Target, the beta-barrel assembly-enhancing protease of Methylobacterium oxalidis (possibly only one domain of it): MTLTRLKKPDAALSEFRRAAELEPDGARYAYVLAVALNSSGQGDQAMAVLKEGLARHPGDRDILSALIAFNRAVGDNGSALAYAERLAAIMPDDRNLATLIQQLREAMPK
Starting binder, an 82-residue minibinder: SSSSSSSSSSRRLSRRFLIRFAYRMYRNLIEASFEIFRRLIRRRRREDKGGGRRAIREAYREFDDLLEFIEEFYRNMMRRIQ

Co-folded model of the target and the binder:
């Protein structure tokens, strides 16, 4: 566990959580809270925060990017692909994203 | 079809996407931390209970810890990508 090494990141996490609660319409705070949760080993909560933030901000590129990365990290390539396709609709000319989508499709069992 | 050539190119290009994501995440974490810090300072000044200067010093220490956490997080993420 890396919390001791990072000198009580629980205090920082608490402040990120408070900010997200006070401004639920702020896409940035949901994104930042989710990143902090994931880095502290609370990936399930990070995923929940991102999904709630996406519901409020369906086109937020940072939330979509985090959902892609976090679902890939836990091996859920199906969810990562779905979010990547939503992001591609917003960023249709991004060749790096298009290539990531193809990689995710090739990794899917069929 | 060029699946083998595509696989080699796709690993390189998807790494570039992850690098861009990591950098944007780092920048967003820093900016959000400054916004959170301003709110924490403002809140502790309003509460103005005995030891107000102590509460402000504690806020600065918490902010320094947060910045160290963010920098180590970014460094670790870049190491995993590269």
């Amino acid at each position: 566990m890396t919390l001791t090494r990072l000198k009580k990141p629980d205090a920082a996490l608490s402040e990120f959580r408070r900010a997200a609660e006070l401004e639920p319409d702020g896409a940035r705070y949901a994104y930042v809270l989710a990143v902090a949760l994931n880095s502290s080993g609370q990936g399930d909560q990070a995923m929940a925060v991102l999904k709630e933030g996406l519901a409020r901000h369906p086109g937020d590129r940072d939330i979509l990017s985090a959902l892609i990365a976090f679902n890939r990290a836990v091996g859920d390539n199906g969810s990562a692909l779905a979010y990547a396709e939503r992001l591609a609709a917003i960023m249709p000319d991004d060749r790096n994203l298009a290539t990531l989508i193809q990689q995710l499709r090739e990794a899917m069992p069929k | 079809s060029s699946s083998s050539s595509s696989s080699s190119s796709s690993r390189r290009l998807s790494r570039r996407f992850l690098i861009r994501f990591a950098y944007r995440m780092y920048r967003n974490l820093i900016e959000a931390s400054f916004e959170i810090f301003r709110r924490l300072i403002r809140r502790r000044r309003r509460e103005d209970k005995g030891g107000g200067r102590r509460a402000i010093r504690e806020a600065y220490r918490e902010f320094d810890d947060l910045l160290e956490f963010i920098e180590e997080f970014y460094r670790n993420m870049m190491r995993r990508i590269q």

Every structure and every outcome in these notes was computed; no binding was measured.

The target site was built mostly from helices. Its middle was greasy, with target residues A12, F16, A19, Y29, Y31, V32, V35 and A36. A second nonpolar patch lay around A66, I68, A69, L97 and L100. Charged residues ringed both: K8, E15, R18, E23, R28, D62, R72, D94 and R95.

The binder's first helix supplied most of the starting contacts. L13, S14 and F17 sat near T99, L97 and L100; F21 and M25 covered A66, A69, Y31 and V35; L29, A32 and I36 followed the groove past F16 and V32. Around them, R20 paired with D94, R24 with D62, E31 and E35 with R28, and R39 with E23. The second helix added L66 against A12 and F16, F69 against P9, and F73 against V35 and S39. One flaw showed: binder E62 sat close to target E15, negative beside negative.

The first mutant carried F69W, on the binder's second helix, and was predicted to bind better than the starting design, so it became the current lead. F69 had rested on target P9; W69 lay against L6 and K8 instead. The larger aromatic surface probably suited this edge of the site.

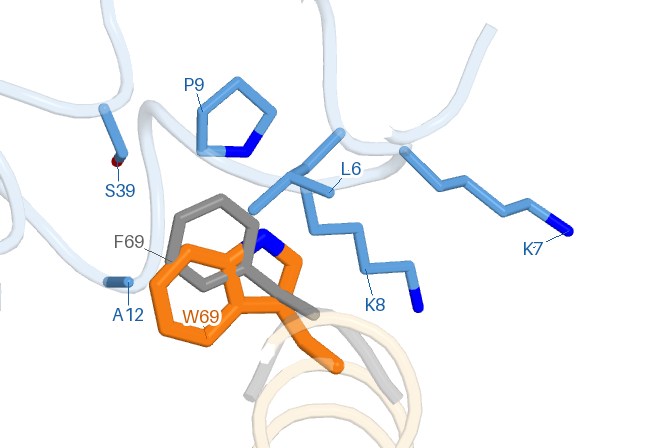
Close-up of F69W, with the old side chain in gray, the new one in orange and target residues L6, K7, K8, P9, A12 and S39 in blue. In every panel, a dashed line is a polar contact in that particular model; only those that persist from model to model count as bonds in the text.

Next came M25F, in the middle of the first helix, and predicted affinity fell; the current lead stayed. M25 had nestled against target Y31 and V35. The model gave no trustworthy placement for the mutant, so its new contacts could not be read. A stiff aromatic ring may have fitted less well there than flexible methionine.

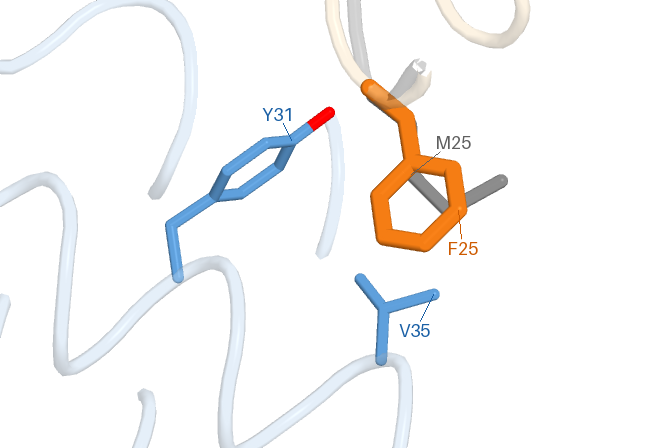
Close-up of M25F beside target residues Y31 and V35.

The R24Y mutant was expected to bind far less well than the current lead, and it was dropped. R24 had formed a salt bridge with target D62. Tyrosine carries no positive charge to replace that pairing, which probably contributed to the loss, though the docked arrangement was too uncertain to show what Y24 did.

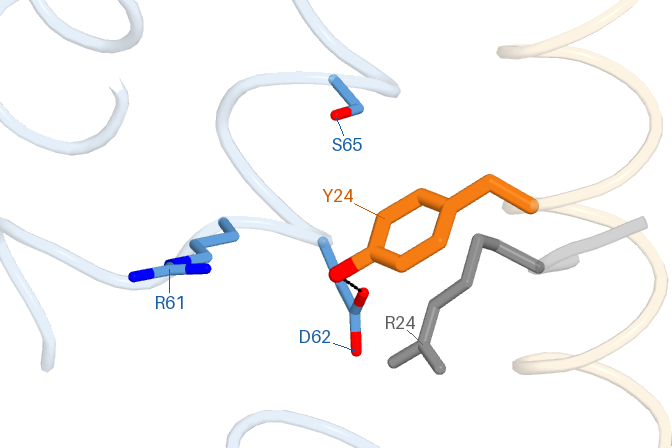
Close-up of R24Y with target residues R61, D62 and S65.

S33I, also on the first helix, underperformed the current lead in silico and was not kept. S33 had made only glancing contact with target F16, and I33 settled firmly against it. S14 also picked up a hydrogen bond to R72, while R16 lost its contact with N96. The contacts did not explain why a mutant with more greasy packing scored as a weaker binder.

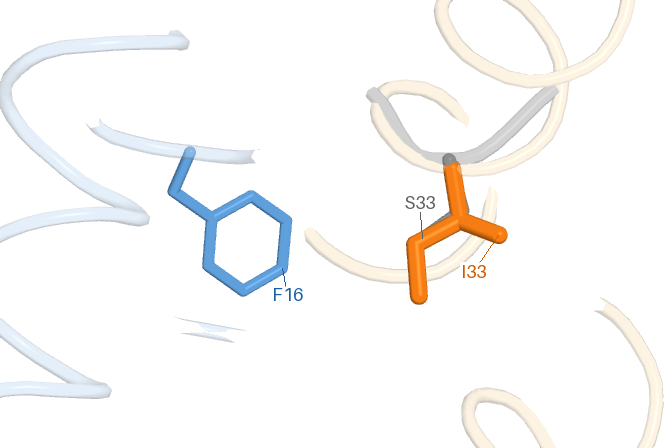
Close-up of S33I with target residue F16.

With N28W, predicted binding weakened greatly, and the current lead held. N28 had touched target R28 and Y31 and hydrogen-bonded to D62. Tryptophan is much bulkier and cannot mimic the asparagine's amide, a likely double penalty, but no reliable pose was available to confirm it.

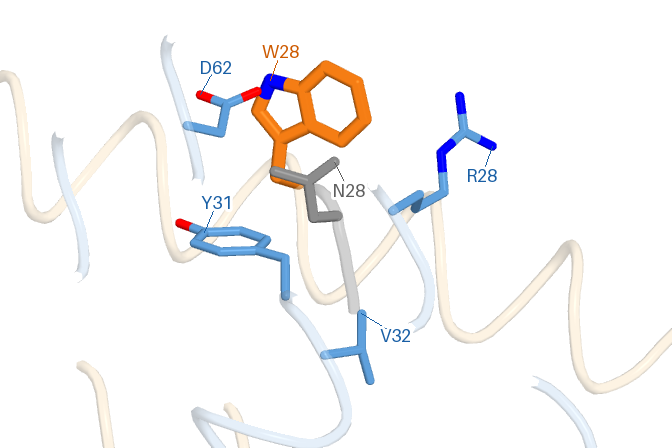
Close-up of N28W with target residues R28, Y31, V32 and D62.

The I36K swap was predicted to hurt binding badly, so the current lead stayed in place. I36 had been buried among target E15, F16, A19 and Y29. Lysine might have reached E15, but putting a charge into a mostly nonpolar pocket was probably costly. The mutant's pose could not be trusted, so its contacts remained unknown.

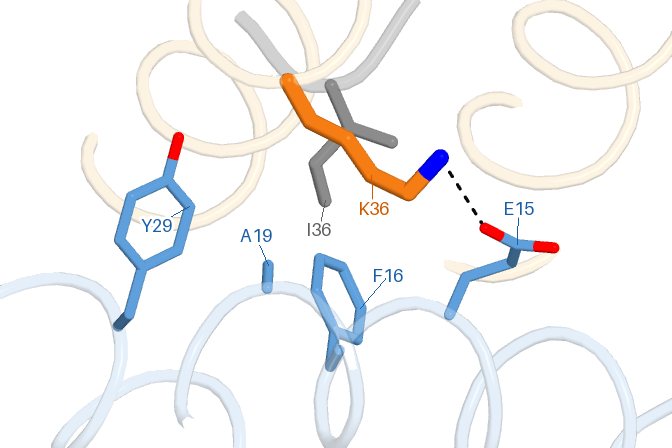
Close-up of I36K with target residues E15, F16, A19 and Y29.

Position 28 was then tried with a small residue, N28A, and this mutant too was expected to bind less well than the current lead, though without the large drop seen for tryptophan. A28 kept contact with target Y31 but lost R28 and the hydrogen bond to D62. Lost polar bonding is the likeliest reason, and it fits both swaps at this position.

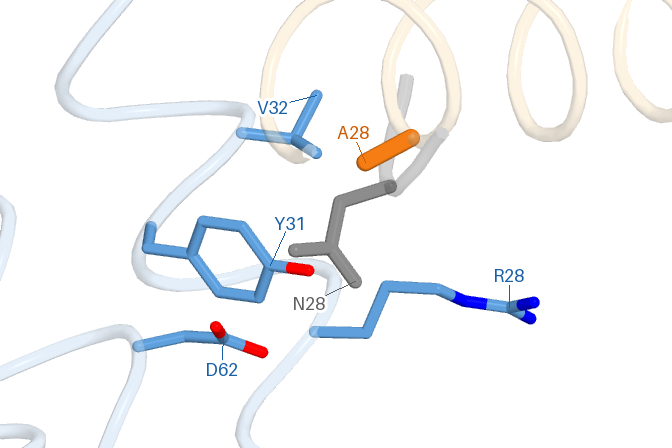
Close-up of N28A with target residues R28, Y31, V32 and D62.

Two swaps went in together, R16E on the first helix and D65N on the second, and the pair outperformed the current lead in silico and replaced it. R16 had leaned on target N96, which E16 only grazed; D65 had touched K8, and N65 held no lasting contact. The contacts did not account for the predicted gain, and neither swap could be credited alone.

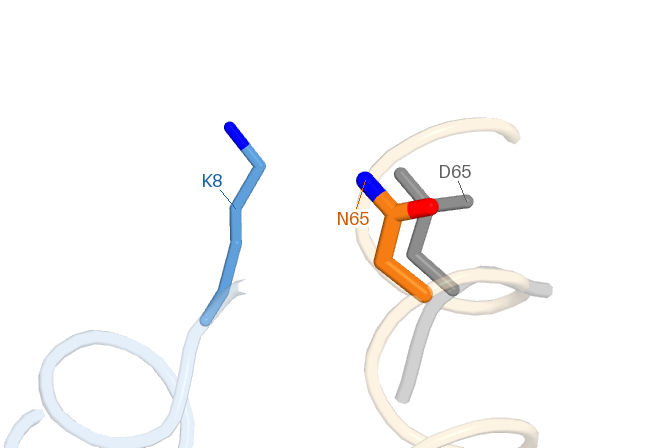
Close-up of D65N with target residue K8.

W69E returned to the second helix, and predicted affinity dropped steeply, so W69 stayed. In the current lead this tryptophan lay against target P9 and A12. Glutamate gave up the broad aromatic face for a charge, a poor exchange beside those nonpolar residues, it seems, even with K8 nearby. The mutant's own contacts could not be read with confidence.

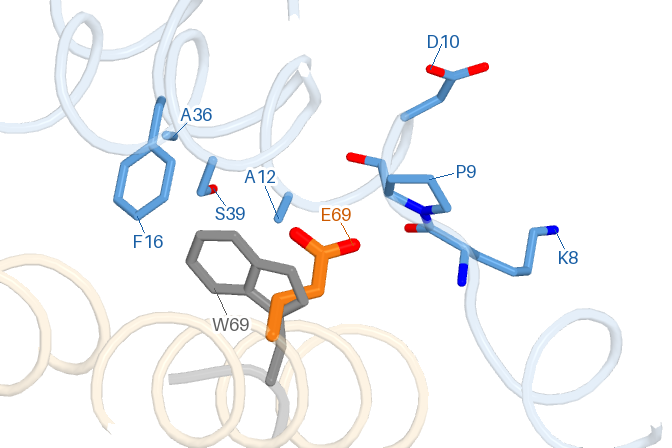
Close-up of W69E with target residues K8, P9, D10, A12, F16, A36 and S39.

N76R, further along the second helix, left predicted binding essentially unchanged, and the current lead was retained. Neither N76 nor R76 held a lasting contact with the target, which fits the flat result.

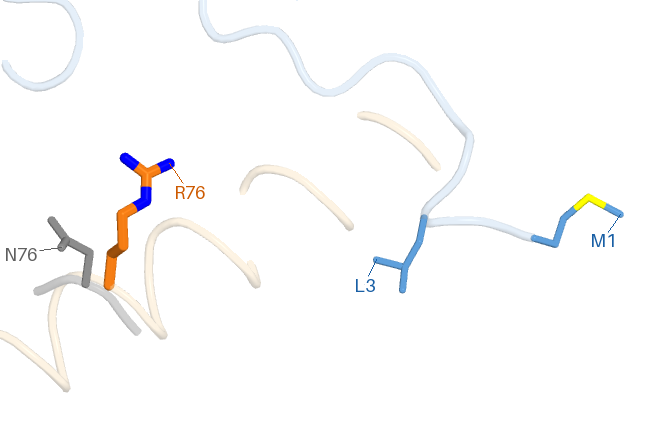
Close-up of N76R with target residues M1 and L3.

S10E, at the start of the first helix, was likewise predicted to make no real difference, and was not carried forward. S10 had brushed target T99 and Q103; E10 brushed R72 and Q103. Contacts this light probably had little to offer either way.

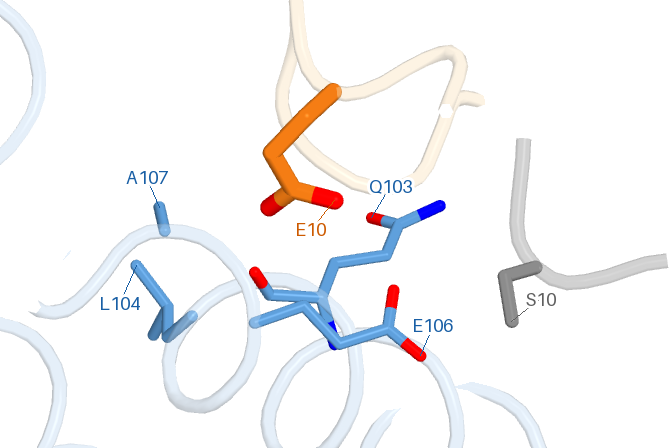
Close-up of S10E, with the old binder laid onto the new pose and target residues Q103, L104, E106 and A107 drawn.

S14I was predicted to strengthen binding, and its mutant became the current lead. S14 had offered a hydrogen bond to target Q103. I14 gave that up but packed against T99, L100 and Q103, while L13 gained a hydrogen bond from its backbone to N96. Greasy contact probably outweighed the lost polar one here.

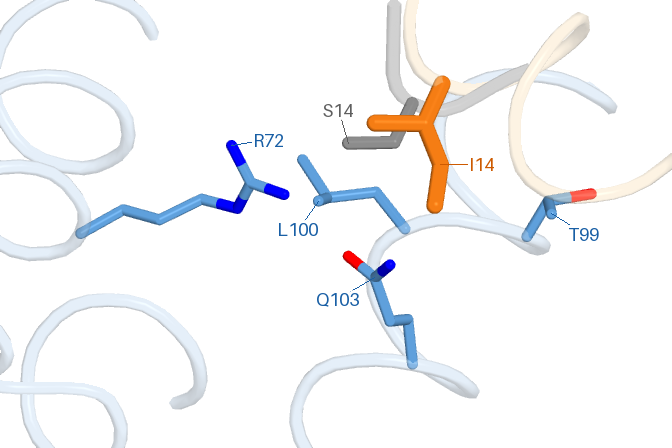
Close-up of S14I with target residues R72, T99, L100 and Q103.

Beside it, L13I was expected to damage binding severely, and the current lead stood. I13 still touched target N96 and T99, but the backbone hydrogen bond to N96 was gone, as were E16's bond to N96 and F17's contacts with L87 and L97. Leucine and isoleucine are equally greasy, so the difference in shape was the likelier cause.

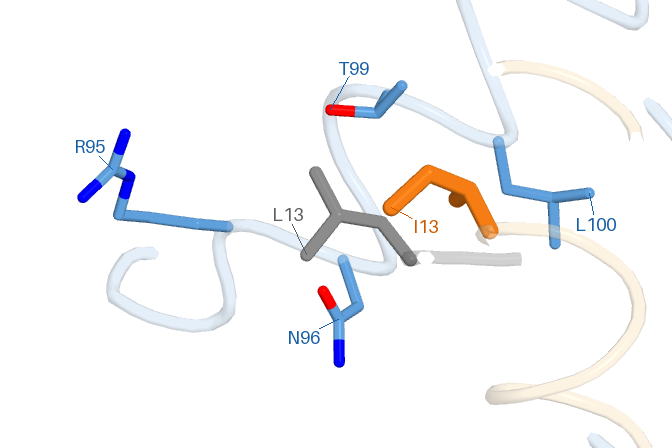
Close-up of L13I with target residues R95, N96, T99 and L100.

F17W boosted predicted binding and gave a new current lead. F17 had touched target L87, N96, L97 and L100. W17 let go of L87, kept the other three and added S65 and I68, while R20 also came to rest on N96. The wider ring system probably covered more of this patch.

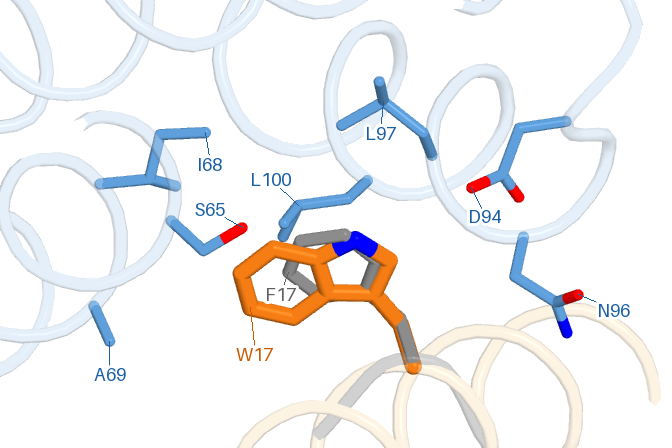
Close-up of F17W with target residues S65, I68, A69, D94, N96, L97 and L100.

The next mutant combined I14L and W17R, and it was predicted to bind far more weakly than the current lead, which remained. I14 had packed on target T99, L100 and Q103, and W17 on S65, I68, N96, L97 and L100. Swapping an aromatic for a charge in a greasy patch looks the more harmful change, but the two were never separated, and no dependable pose emerged.

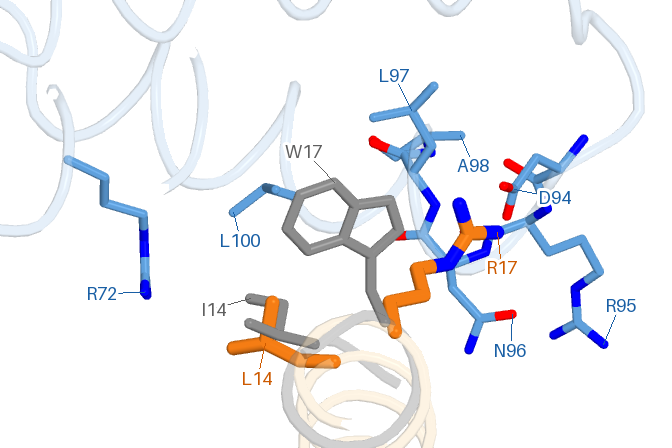
Close-up of W17R and I14L, with the variant laid onto the earlier design's pose and target residues R72, D94, R95, N96, L97, A98 and L100 drawn.

E35I diminished predicted binding, so E35 was kept. E35 had formed a salt bridge with target R28 and a hydrogen bond to Y29; I35 only skimmed both. N28 lost its contacts with R28 as well, and A32 lost Y29. An uncharged side chain could not answer the arginine, a plausible reason for the decline.

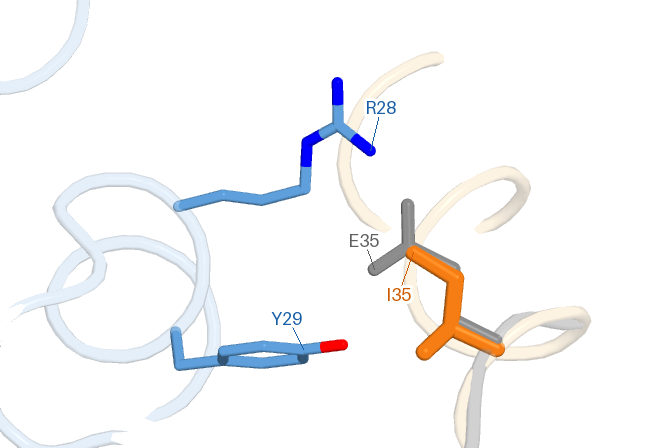
Close-up of E35I with target residues R28 and Y29.

F21L and L29I were tested together, and the mutant was predicted to bind less well than the current lead, which was left unchanged. F21 had covered target S65, A66 and A69, but L21 reached only S65. I29 kept V32 and V35 and lost F16. Reduced nonpolar coverage probably mattered, though the share owed to each swap is unknown.

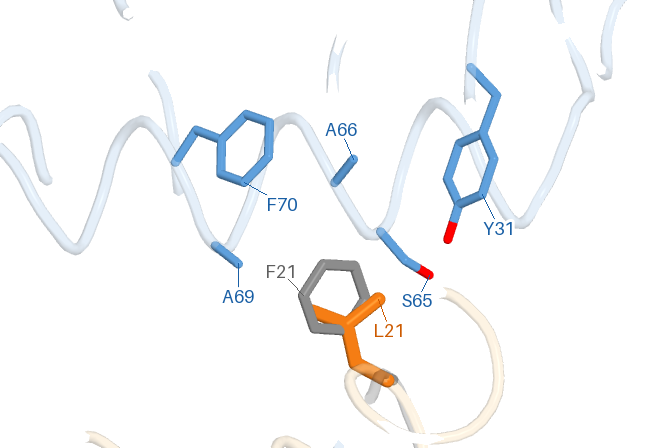
Close-up of F21L with target residues Y31, S65, A66, A69 and F70.

E62R, on the second helix, was predicted to improve binding, and its mutant took over as the current lead. E62 had faced target E15 with like charge; R62 formed a salt bridge with it, despite sitting close to positive R18. E68 also gained a salt bridge with K8, while E35 lost its own with R28. Turning a repulsion into an attraction is the simplest explanation.

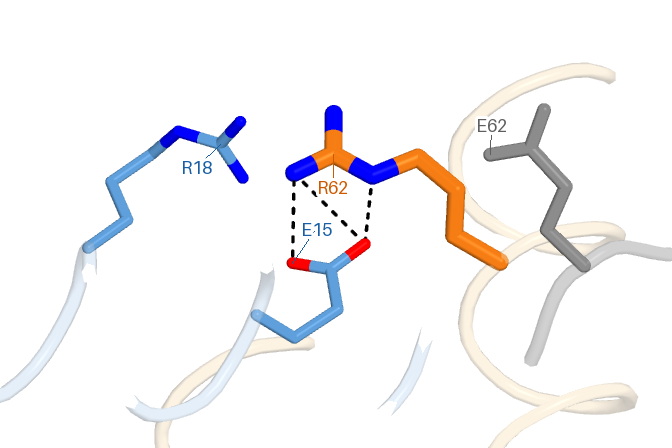
Close-up of E62R with target residues E15 and R18.

That mutant was the best design overall, predicted to bind far better than the starting one and modelled with a confident interface. It carried S14I, R16E, F17W, E62R, D65N and F69W.

Final binder: SSSSSSSSSSRRLIREWLIRFAYRMYRNLIEASFEIFRRLIRRRRREDKGGGRRAIREAYRRFDNLLEWIEEFYRNMMRRIQ

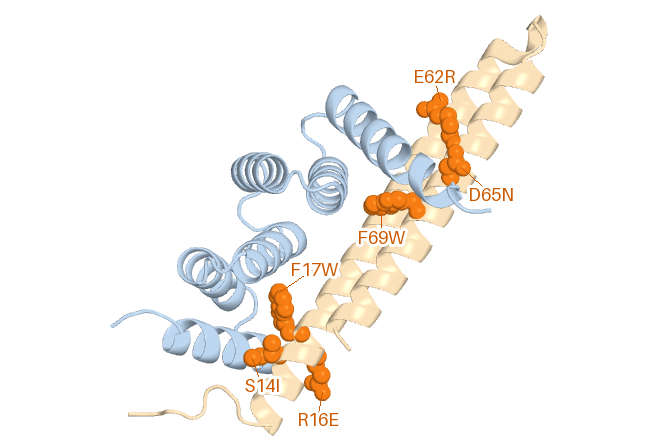
The whole final complex, with the target in pale blue, the binder in pale orange and the side chains that differ from the start as orange spheres.

For this target, the predictions favor a first helix that carries most of the interface on a greasy face. Near target T99 and L100, they favor leucine at 13, where isoleucine cost dearly, and isoleucine rather than serine at 14. Position 17 favors a large aromatic, tryptophan over phenylalanine; arginine there failed only in company with I14L, so that warning is less certain. Further along, M25 did better than phenylalanine and I36 far better than lysine. F21 and L29 look worth keeping, though they were tested only as a pair.

Polar side chains matter where the target offers partners. The predictions favor arginine at 24 for D62, and asparagine at 28, where both a small and a bulky replacement lost out. Glutamate at 35 beat isoleucine, although its salt bridge with R28 was absent from the final model, where it still touched Y29. On the second helix, tryptophan suits 69 and a positive charge suits 62, opposite E15.

What to avoid is charge in the nonpolar pockets, like charges face to face, and the assumption that more packing always helps: S33I added contact and was still predicted to be worse. The benefit of R16E with D65N remains shared and unexplained, and changes at the margins, at 10 and 76, made no predicted difference.